# Minibinder mutations against RNA polymerase sigma-28 factor

The target was RNA polymerase sigma-28 factor from Bacillales, possibly a single domain of it.

Target sequence: MGNEISLIDILKSESEDVIDMIQLSMELEKIKEYIDILDEREKEVIVKRFGLGLDKEKTQREIAKALGISRSYVSRIEKRALMKMFHEFVRAEKEKKAKE

Starting binder, 87 residues: MSPAEEKVRLFRRLLRLRRRAKRLLARTKNPRIRRALRRLISMVKFYINFLEAYREERSSGKVIEERIERLERVFERLEEAARREER

A model of the two together, with the target as the first chain:
């Protein structure tokens, strides 16, 4: 008992452009592993700013309007979130090398 | 290669990939390929900004390179698919 649907099964039933969507989704999930360290507002800003979900990317102004805050505050949230993710990438890479 | 040289190389790869993807998006009519290209471009933009924030660290370049390589492979497949539709 396990996963009954594999990437090969999907390939047999779907077109090549659907396969590329699945591969992009897998890459997105890897980015999301590093997003998990962010608080909810930071996550929302990053996902919307860079279009990392299924939705189209948005400008800082659009995000600010939707959240009811200033664009400059959105910019600060974005910078803080990117720095947190950056430090997590570094930490995870060091941990991986230490286990090798 | 030094970490600084590696970072410049990765930046150049991301910029080239973004440019190629935008050019293909401008010429492609298939809505699924267009959606995939837009997502690809957004992820490339994310990694560009990520590398900008990471000016002083040396150890995460390899992880980002693997992500860039995967995005490049997906782009090549999308490029091939778009070519088939033009025939």
């Amino acid at each position: 008992m396990g996963n009954e649907i594999s990437l090969i099964d999907i390939l047999k039933s779907e077109s090549e452009d659907v396969i590329d969507m699945i591969q992009l989704s897998m890459e997105l999930e890897k980015i999301k592993e590093y997003i998990d360290i962010l608080d909810e507002r930071e996550k929302e800003v990053i996902v919307k700013r860079f279009g990392l979900g299924l939705d189209k990317e948005k400008t800082q102004r659009e995000i600010a309007k939707a959240l009811g805050i200033s664009r400059s505050y959105v910019s600060r949230i974005e910078k803080r979130a990117l720095m947190k993710m950056f430090h997590e990438f570094v930490r995870a890479e060091k941990e991986k090398k230490a286990k090798e | 290669m030094s970490p600084a040289e590696e970072k410049v190389r990765l930046f150049r790869r991301l910029l080239r990939l973004r440019r190629r993807a935008k050019r293909l998006l401008a010429r492609t009519k298939n809505p699924r390929i267009r959606r995939a290209l837009r997502r690809l471009i957004s992820m490339v933009k994310f990694y560009i900004n990520f590398l900008e924030a990471y000016r002083e660290e040396r150890s995460s370049g390899k992880v980002i390179e693997e992500r860039i390589e995967r995005l490049e492979r997906v782009f090549e497949r999308l490029e091939e698919a778009a070519r088939r539709e033009e025939r």

All structures were predicted, and every effect on binding was computed from them rather than measured.

## 1. R35L and S59T

The R35L/S59T mutant's predicted grip on the target was about the same as that of the starting design, which remained the baseline. That design had no reliable docked position. In the mutant, binder L35 in helix 2 lay against target M21, and binder T59 in a loop met target F86, but these contacts brought no clear benefit.

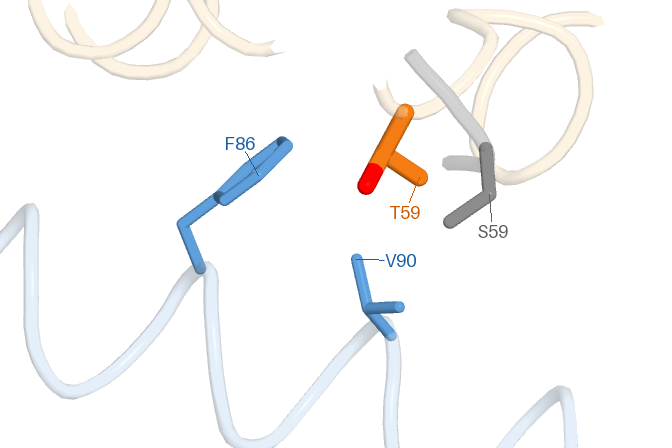
S59T near target F86 and V90, with the old binder laid onto the new pose; the old side chain is gray, the new one orange and target residues blue. These views use one predicted model apiece and draw its polar contacts as dashes; the discussion ignores those that don't recur across predictions.

## 2. K45R and S59K

The predicted affinity of the K45R/S59K mutant came out even with the baseline, which was kept. The mutations exchanged one positive residue for another in helix 2 and added a charge to the loop. Neither design docked convincingly, so there were no contacts to compare.

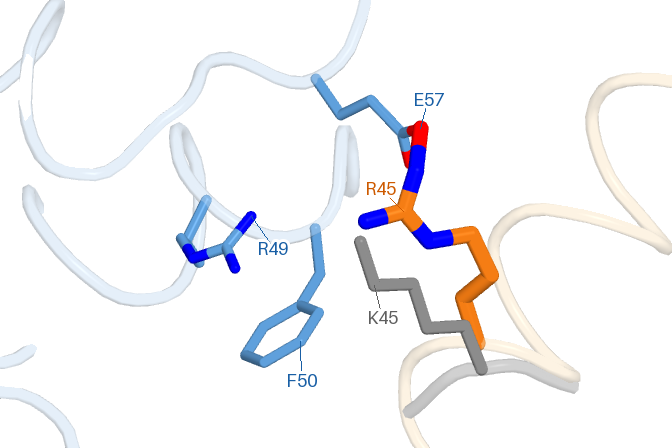
K45R with target R49, F50 and E57.

## 3. Y54M and R70M

With Y54M and R70M, modelled binding held roughly level, and the baseline stood. Flexible methionines replaced an aromatic ring in helix 2 and a positive charge in helix 3, but the binder's placement stayed uncertain.

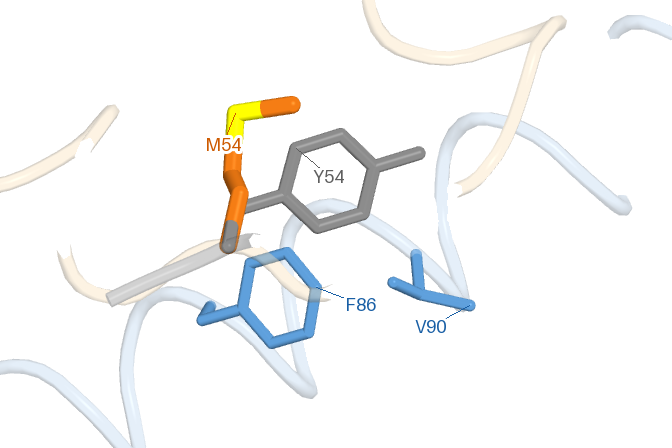
Y54M with target F86 and V90.

## 4. A81R

Following A81R, the predicted complex was far more stable, and this mutant became the baseline. The binder now had a well-defined position. R81, in helix 3, lay against target E16 and D17 and formed salt bridges with target D17 and D20. Alanine has neither the reach nor the charge to engage this acidic patch, so the arginine probably supplied a missing anchor.

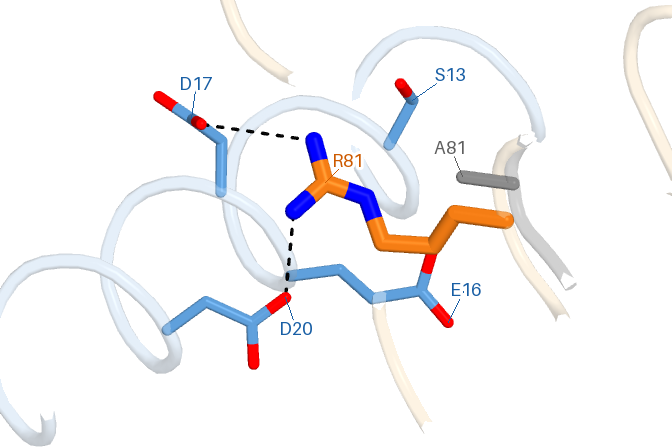
A81R with target S13, E16, D17 and D20.

## 5. Y47K and R81H

Of the baseline and the Y47K/R81H mutant, the better predicted binder was the baseline, by a wide margin. The mutant had no dependable docked position. Histidine is shorter than arginine and mostly neutral, making it an unlikely partner for both target D17 and D20. In helix 2, lysine put a charge where binder Y47 had covered hydrophobic target I31. Either mutation could have caused the loss.

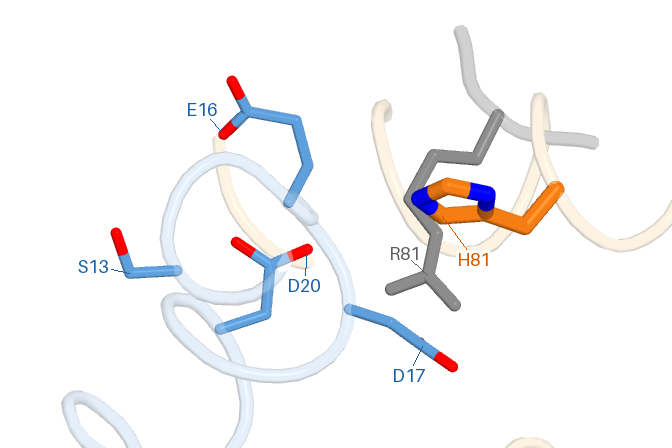
R81H with target S13, E16, D17 and D20.

## 6. R32K and A36W

The R32K/A36W mutant's modelled grip was much looser than the baseline's, and it was dropped. Locally, both helix 2 mutations looked favorable: K32 made a salt bridge with target D17, which R32 had only leaned on, and W36 pressed against target M21 and L24, which alanine had grazed. Binder R39 also reached target L24. However, binder V74, L78 and R81 lost their packing on target L24, D20 and E16, respectively. The bulky tryptophan may have wedged helix 3 away.

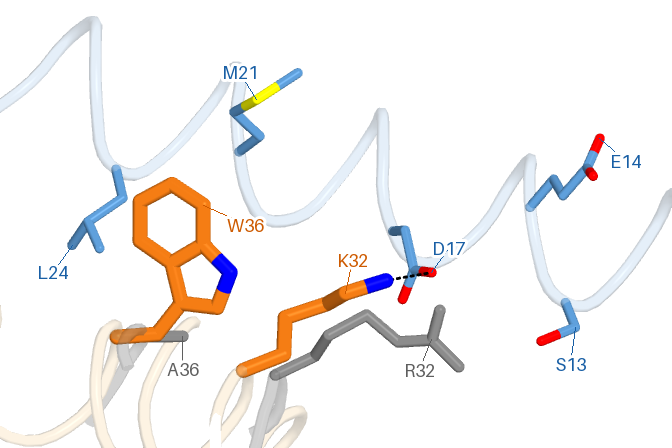
A36W and R32K with target S13, E14, D17, M21 and L24.

## 7. R32I and A53I

The computed affinity of the R32I/A53I mutant came out behind, leaving the baseline in place. In helix 2, I32 still touched target D17 but offered it no positive charge. I53 extended alanine's contact with target L82 to target M83, while binder Y54 lost its hold on that methionine. Lost charge or crowding could each have contributed.

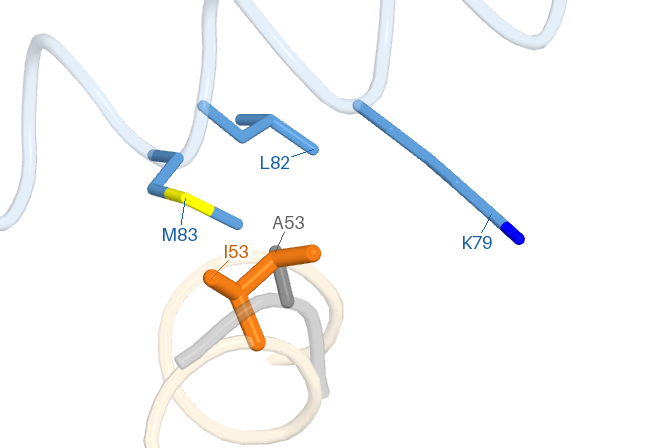
A53I with target K79, L82 and M83.

## 8. S42D

With S42D, predicted binding worsened sharply, so serine was kept. Binder S42, in helix 2, had only brushed target F50 and E57, yet the mutant no longer docked reliably. Aspartate probably placed a negative charge too near the target's glutamate and aromatic ring. A light contact did not make this position free to change.

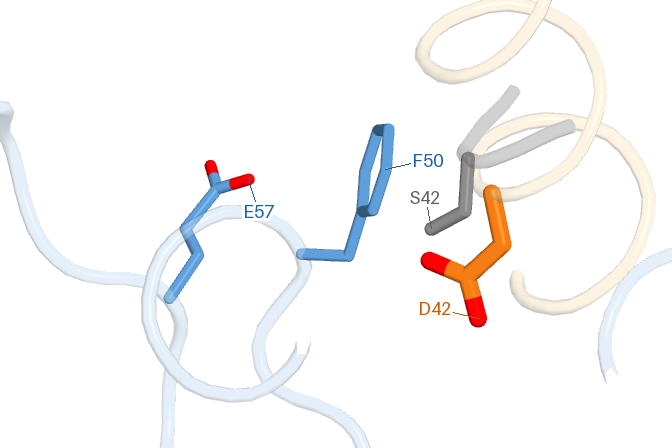
S42D with target F50 and E57.

## 9. R32S and F46L

Following R32S and F46L, the modelled complex was less stable, and the baseline stayed. In helix 2, S32 hardly reached target D17. L46 kept the phenylalanine's contacts with target I31, F50 and M85 but missed target L82, suggesting that it underfilled this hydrophobic site. Binder R81 gained a salt bridge with target E16, while binder R67 and R77 lost packing on target K30 and D20. Neither mutation was tested alone.

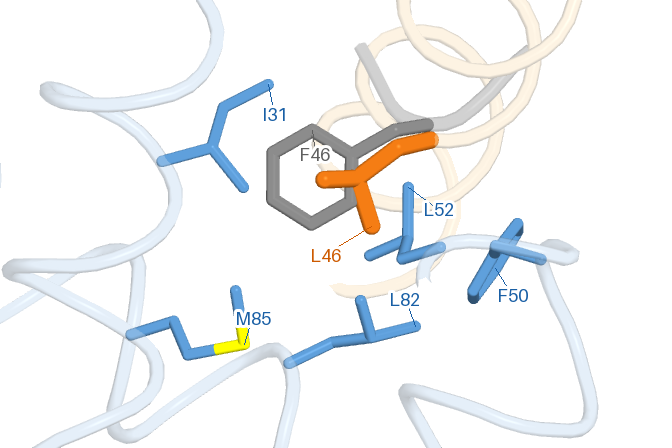
F46L with target I31, F50, L52, L82 and M85.

## 10. R77K

Between the baseline and the R77K mutant, the predictions favored the baseline. Binder R77, in helix 3, had rested on target D20 and formed a salt bridge with it. Lysine instead hydrogen-bonded to target Q23. Since the charge was unchanged, arginine's reach and broad guanidinium group probably mattered.

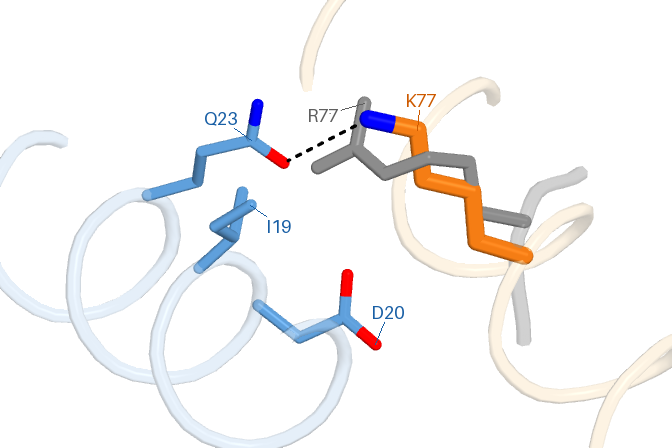
R77K with target I19, D20 and Q23.

## 11. A36G and V74I

The A36G/V74I mutant's predicted grip was scarcely different from the baseline's, and it was not adopted. G36, in helix 2, gave up a faint contact with target M21 and still grazed target L24. I74, in helix 3, sat on target Q23 and L24 as valine had. These small size changes seemed to leave the fit intact.

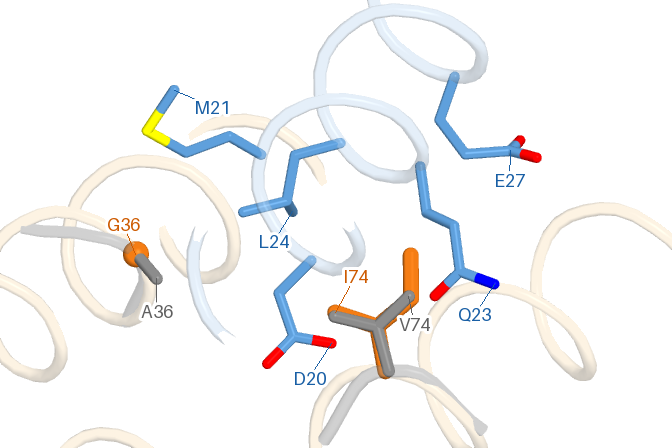
V74I and A36G with target D20, M21, Q23, L24 and E27.

## 12. R39K and L71F

The modelled affinity of the R39K/L71F mutant came out far behind the baseline, which stood. Binder position 39, in helix 2, shifted from target M21 to L24, while F71, in helix 3, met target E27 as leucine had. Binder K45 gained packing on target F50, but binder Y54 and R77 lost theirs on target M83 and D20. Binder R70 also came near the like-charged target K30. These scattered changes suggested a shifted fit without identifying which mutation caused it.

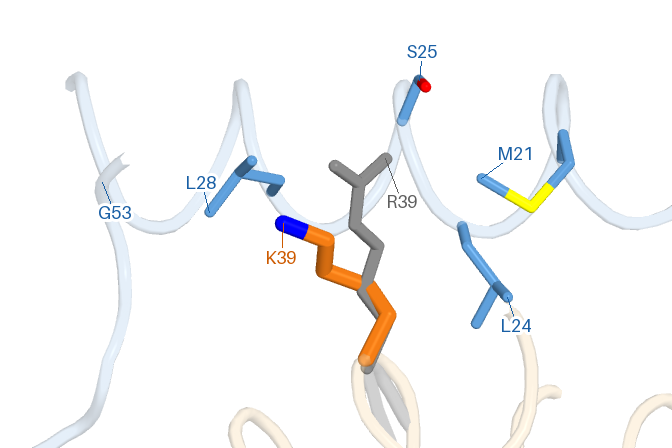
R39K with target M21, L24, S25, L28 and G53.

## 13. Y54A and V63A

With Y54A and V63A, predicted binding improved, and the mutant became the baseline. Binder Y54, at the end of helix 2, had covered target M83, F86 and H87, whereas alanine touched only F86. A63, in helix 3, kept valine's contacts with target F89 and E93.

The smaller side chains may have let the intervening loop settle closer. Binder E57 now lay against target F86 and hydrogen-bonded to target H87, and binder S59 reached target V90. The pair came out ahead even though binder R70 lost its salt bridge with target E27.

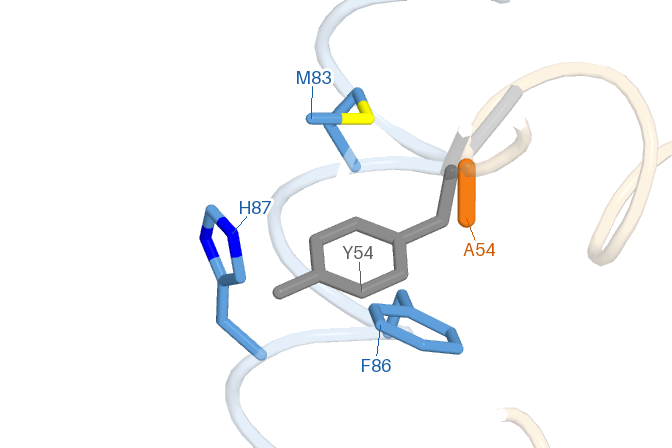
Y54A with target M83, F86 and H87.

## 14. K45S and F50L

Following K45S and F50L, the computed complex was more stable, and both helix 2 mutations were carried forward. Binder K45 had packed on target F50 and formed a salt bridge with target E57, but it also sat near positive target R49. Serine only skimmed target F50, giving up the bridge and removing the likely repulsion.

Binder L50 kept the phenylalanine's contacts with target M85, F86 and F89 and added target L82. Binder F46 and Y47 also reached target F89. Charge relief, closer hydrophobic packing or both could explain the gain.

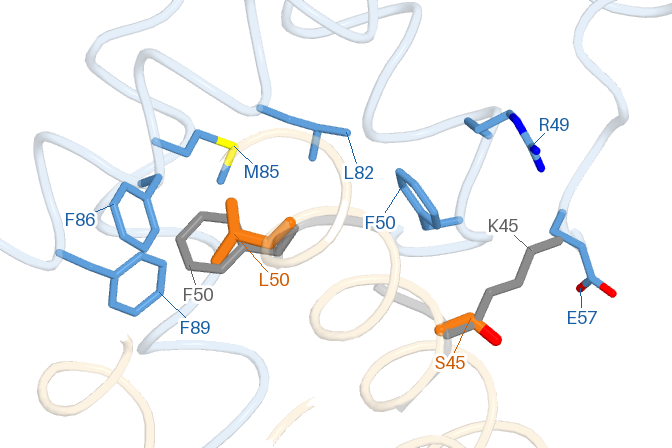
Binder F50L and K45S with target R49, F50, E57, L82, M85, F86 and F89.

## 15. R55P and R67H

Of the baseline and the R55P/R67H mutant, the better predicted binder was the baseline. Loop residue R55 had no lasting target contact. Proline touched target F86, but binder E57 lost its contacts with target M83, F86 and H87, perhaps because the loop was reshaped.

In helix 3, H67 traded arginine's salt bridge with target E27 for a hydrogen bond, kept its packing on target K30 without the like charge, and reached target F89. Binder R70 regained its bridge to target E27 and binder R39 met target L28, without offsetting the losses.

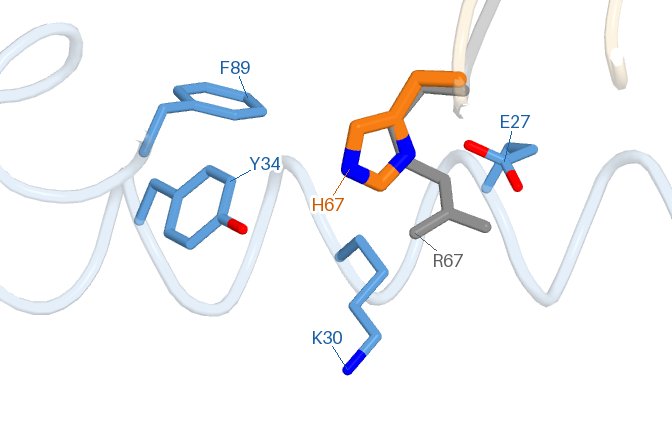
R67H with target E27, K30, Y34 and F89.

## 16. M43I and A53V

The M43I/A53V mutant's modelled grip was about as tight as before, so the baseline was retained. In helix 2, the shorter I43 kept methionine's contacts with target L24 and L28 but lost target E27 and I31. V53 added target K79 and M83 to alanine's contact with target L82, and binder R32 formed a salt bridge with target D17. Gains and losses apparently balanced.

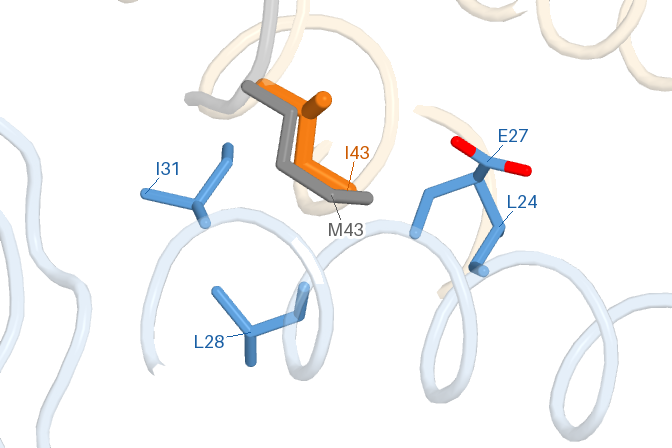
M43I with target L24, E27, L28 and I31.

## 17. E6V and R55P

The predicted affinity of the E6V/R55P mutant came out behind, and the baseline stayed. Binder position 6, in helix 1, had no steady contact as either residue. P55 again touched target F86, while binder F46, Y47 and L50 all lost target F89. Proline restricts the backbone, and its presence in both this mutant and mutant 15 made it the likelier cause, although it was never tested alone.

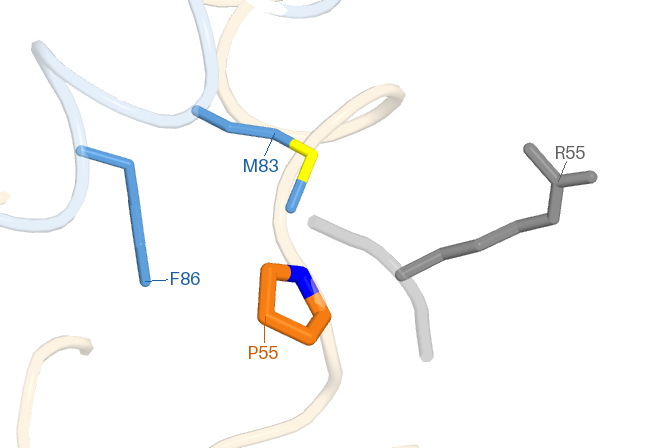
R55P with target M83 and F86, with the old binder laid onto the new pose.

## 18. M43I

With M43I alone, predicted binding held about level, and the baseline was unchanged. Isoleucine again kept target L24 and L28 and lost target E27 and I31. Binder R32 and R81 gained salt bridges with target D17 and E16, and binder K7 touched target F86, possibly compensating. Comparison with mutant 16 suggested that A53V had made little difference.

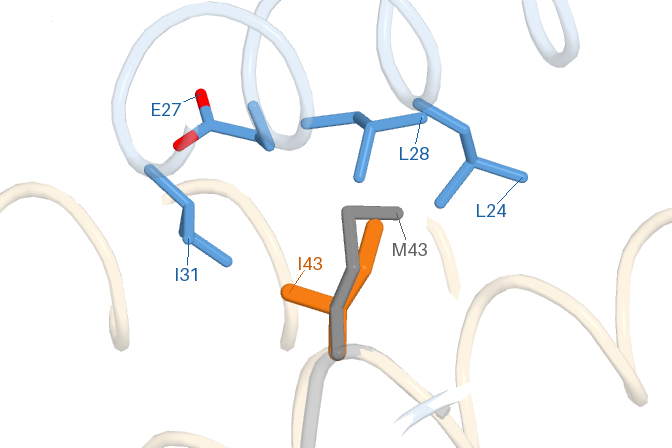
M43I with target L24, E27, L28 and I31.

## The final design

The best design was mutant 14, carrying K45S, F50L, Y54A, V63A and A81R. It was predicted to bind far better than the start, with a well-defined interface.

Final sequence: MSPAEEKVRLFRRLLRLRRRAKRLLARTKNPRIRRALRRLISMVSFYINLLEAAREERSSGKAIEERIERLERVFERLEERARREER

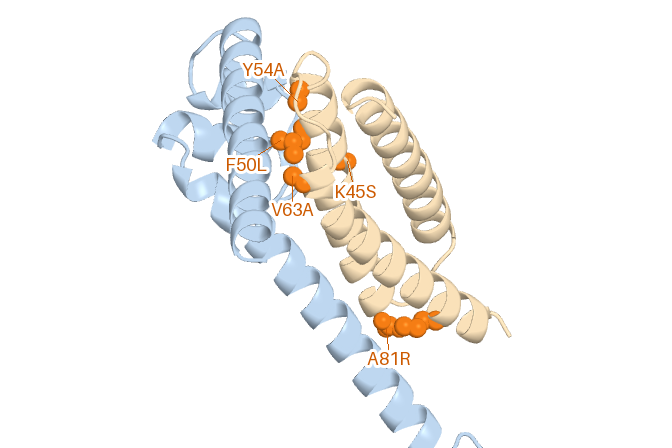
The final complex, with the target pale blue, the binder pale orange and side chains that differ from the start as orange spheres.

## What the predictions favor

The predictions favored arginines in helix 3 facing the target's acidic E16, D17 and D20. Binder R81 gave the only gain traceable to a single mutation, and R77 did better than lysine. Further salt bridges joined binder R84, R67 and E66 to target E16, E27 and K96, respectively. Binder R32 also seemed worth keeping, though every weaker mutant that replaced it carried a second mutation.

Along helix 2, the models favored well-fitted hydrophobic side chains: methionine or isoleucine at binder position 43 against target L24 and L28, with binder F46, Y47 and L50 together covering target I31, F50, L82, M85, F86 and F89. Alanines at binder positions 54 and 63 accompanied closer loop contact with target F86, H87 and V90. Small neutral residues suited binder positions 42 and 45, with S42 hydrogen-bonding to the backbone of target F50.

The predictions argued against aspartate at binder position 42 and, less firmly, against proline at 55, tryptophan at 36 and the R39K/L71F pair. New contacts at a mutated residue often came with losses elsewhere, so the fit of the whole interface was the better guide.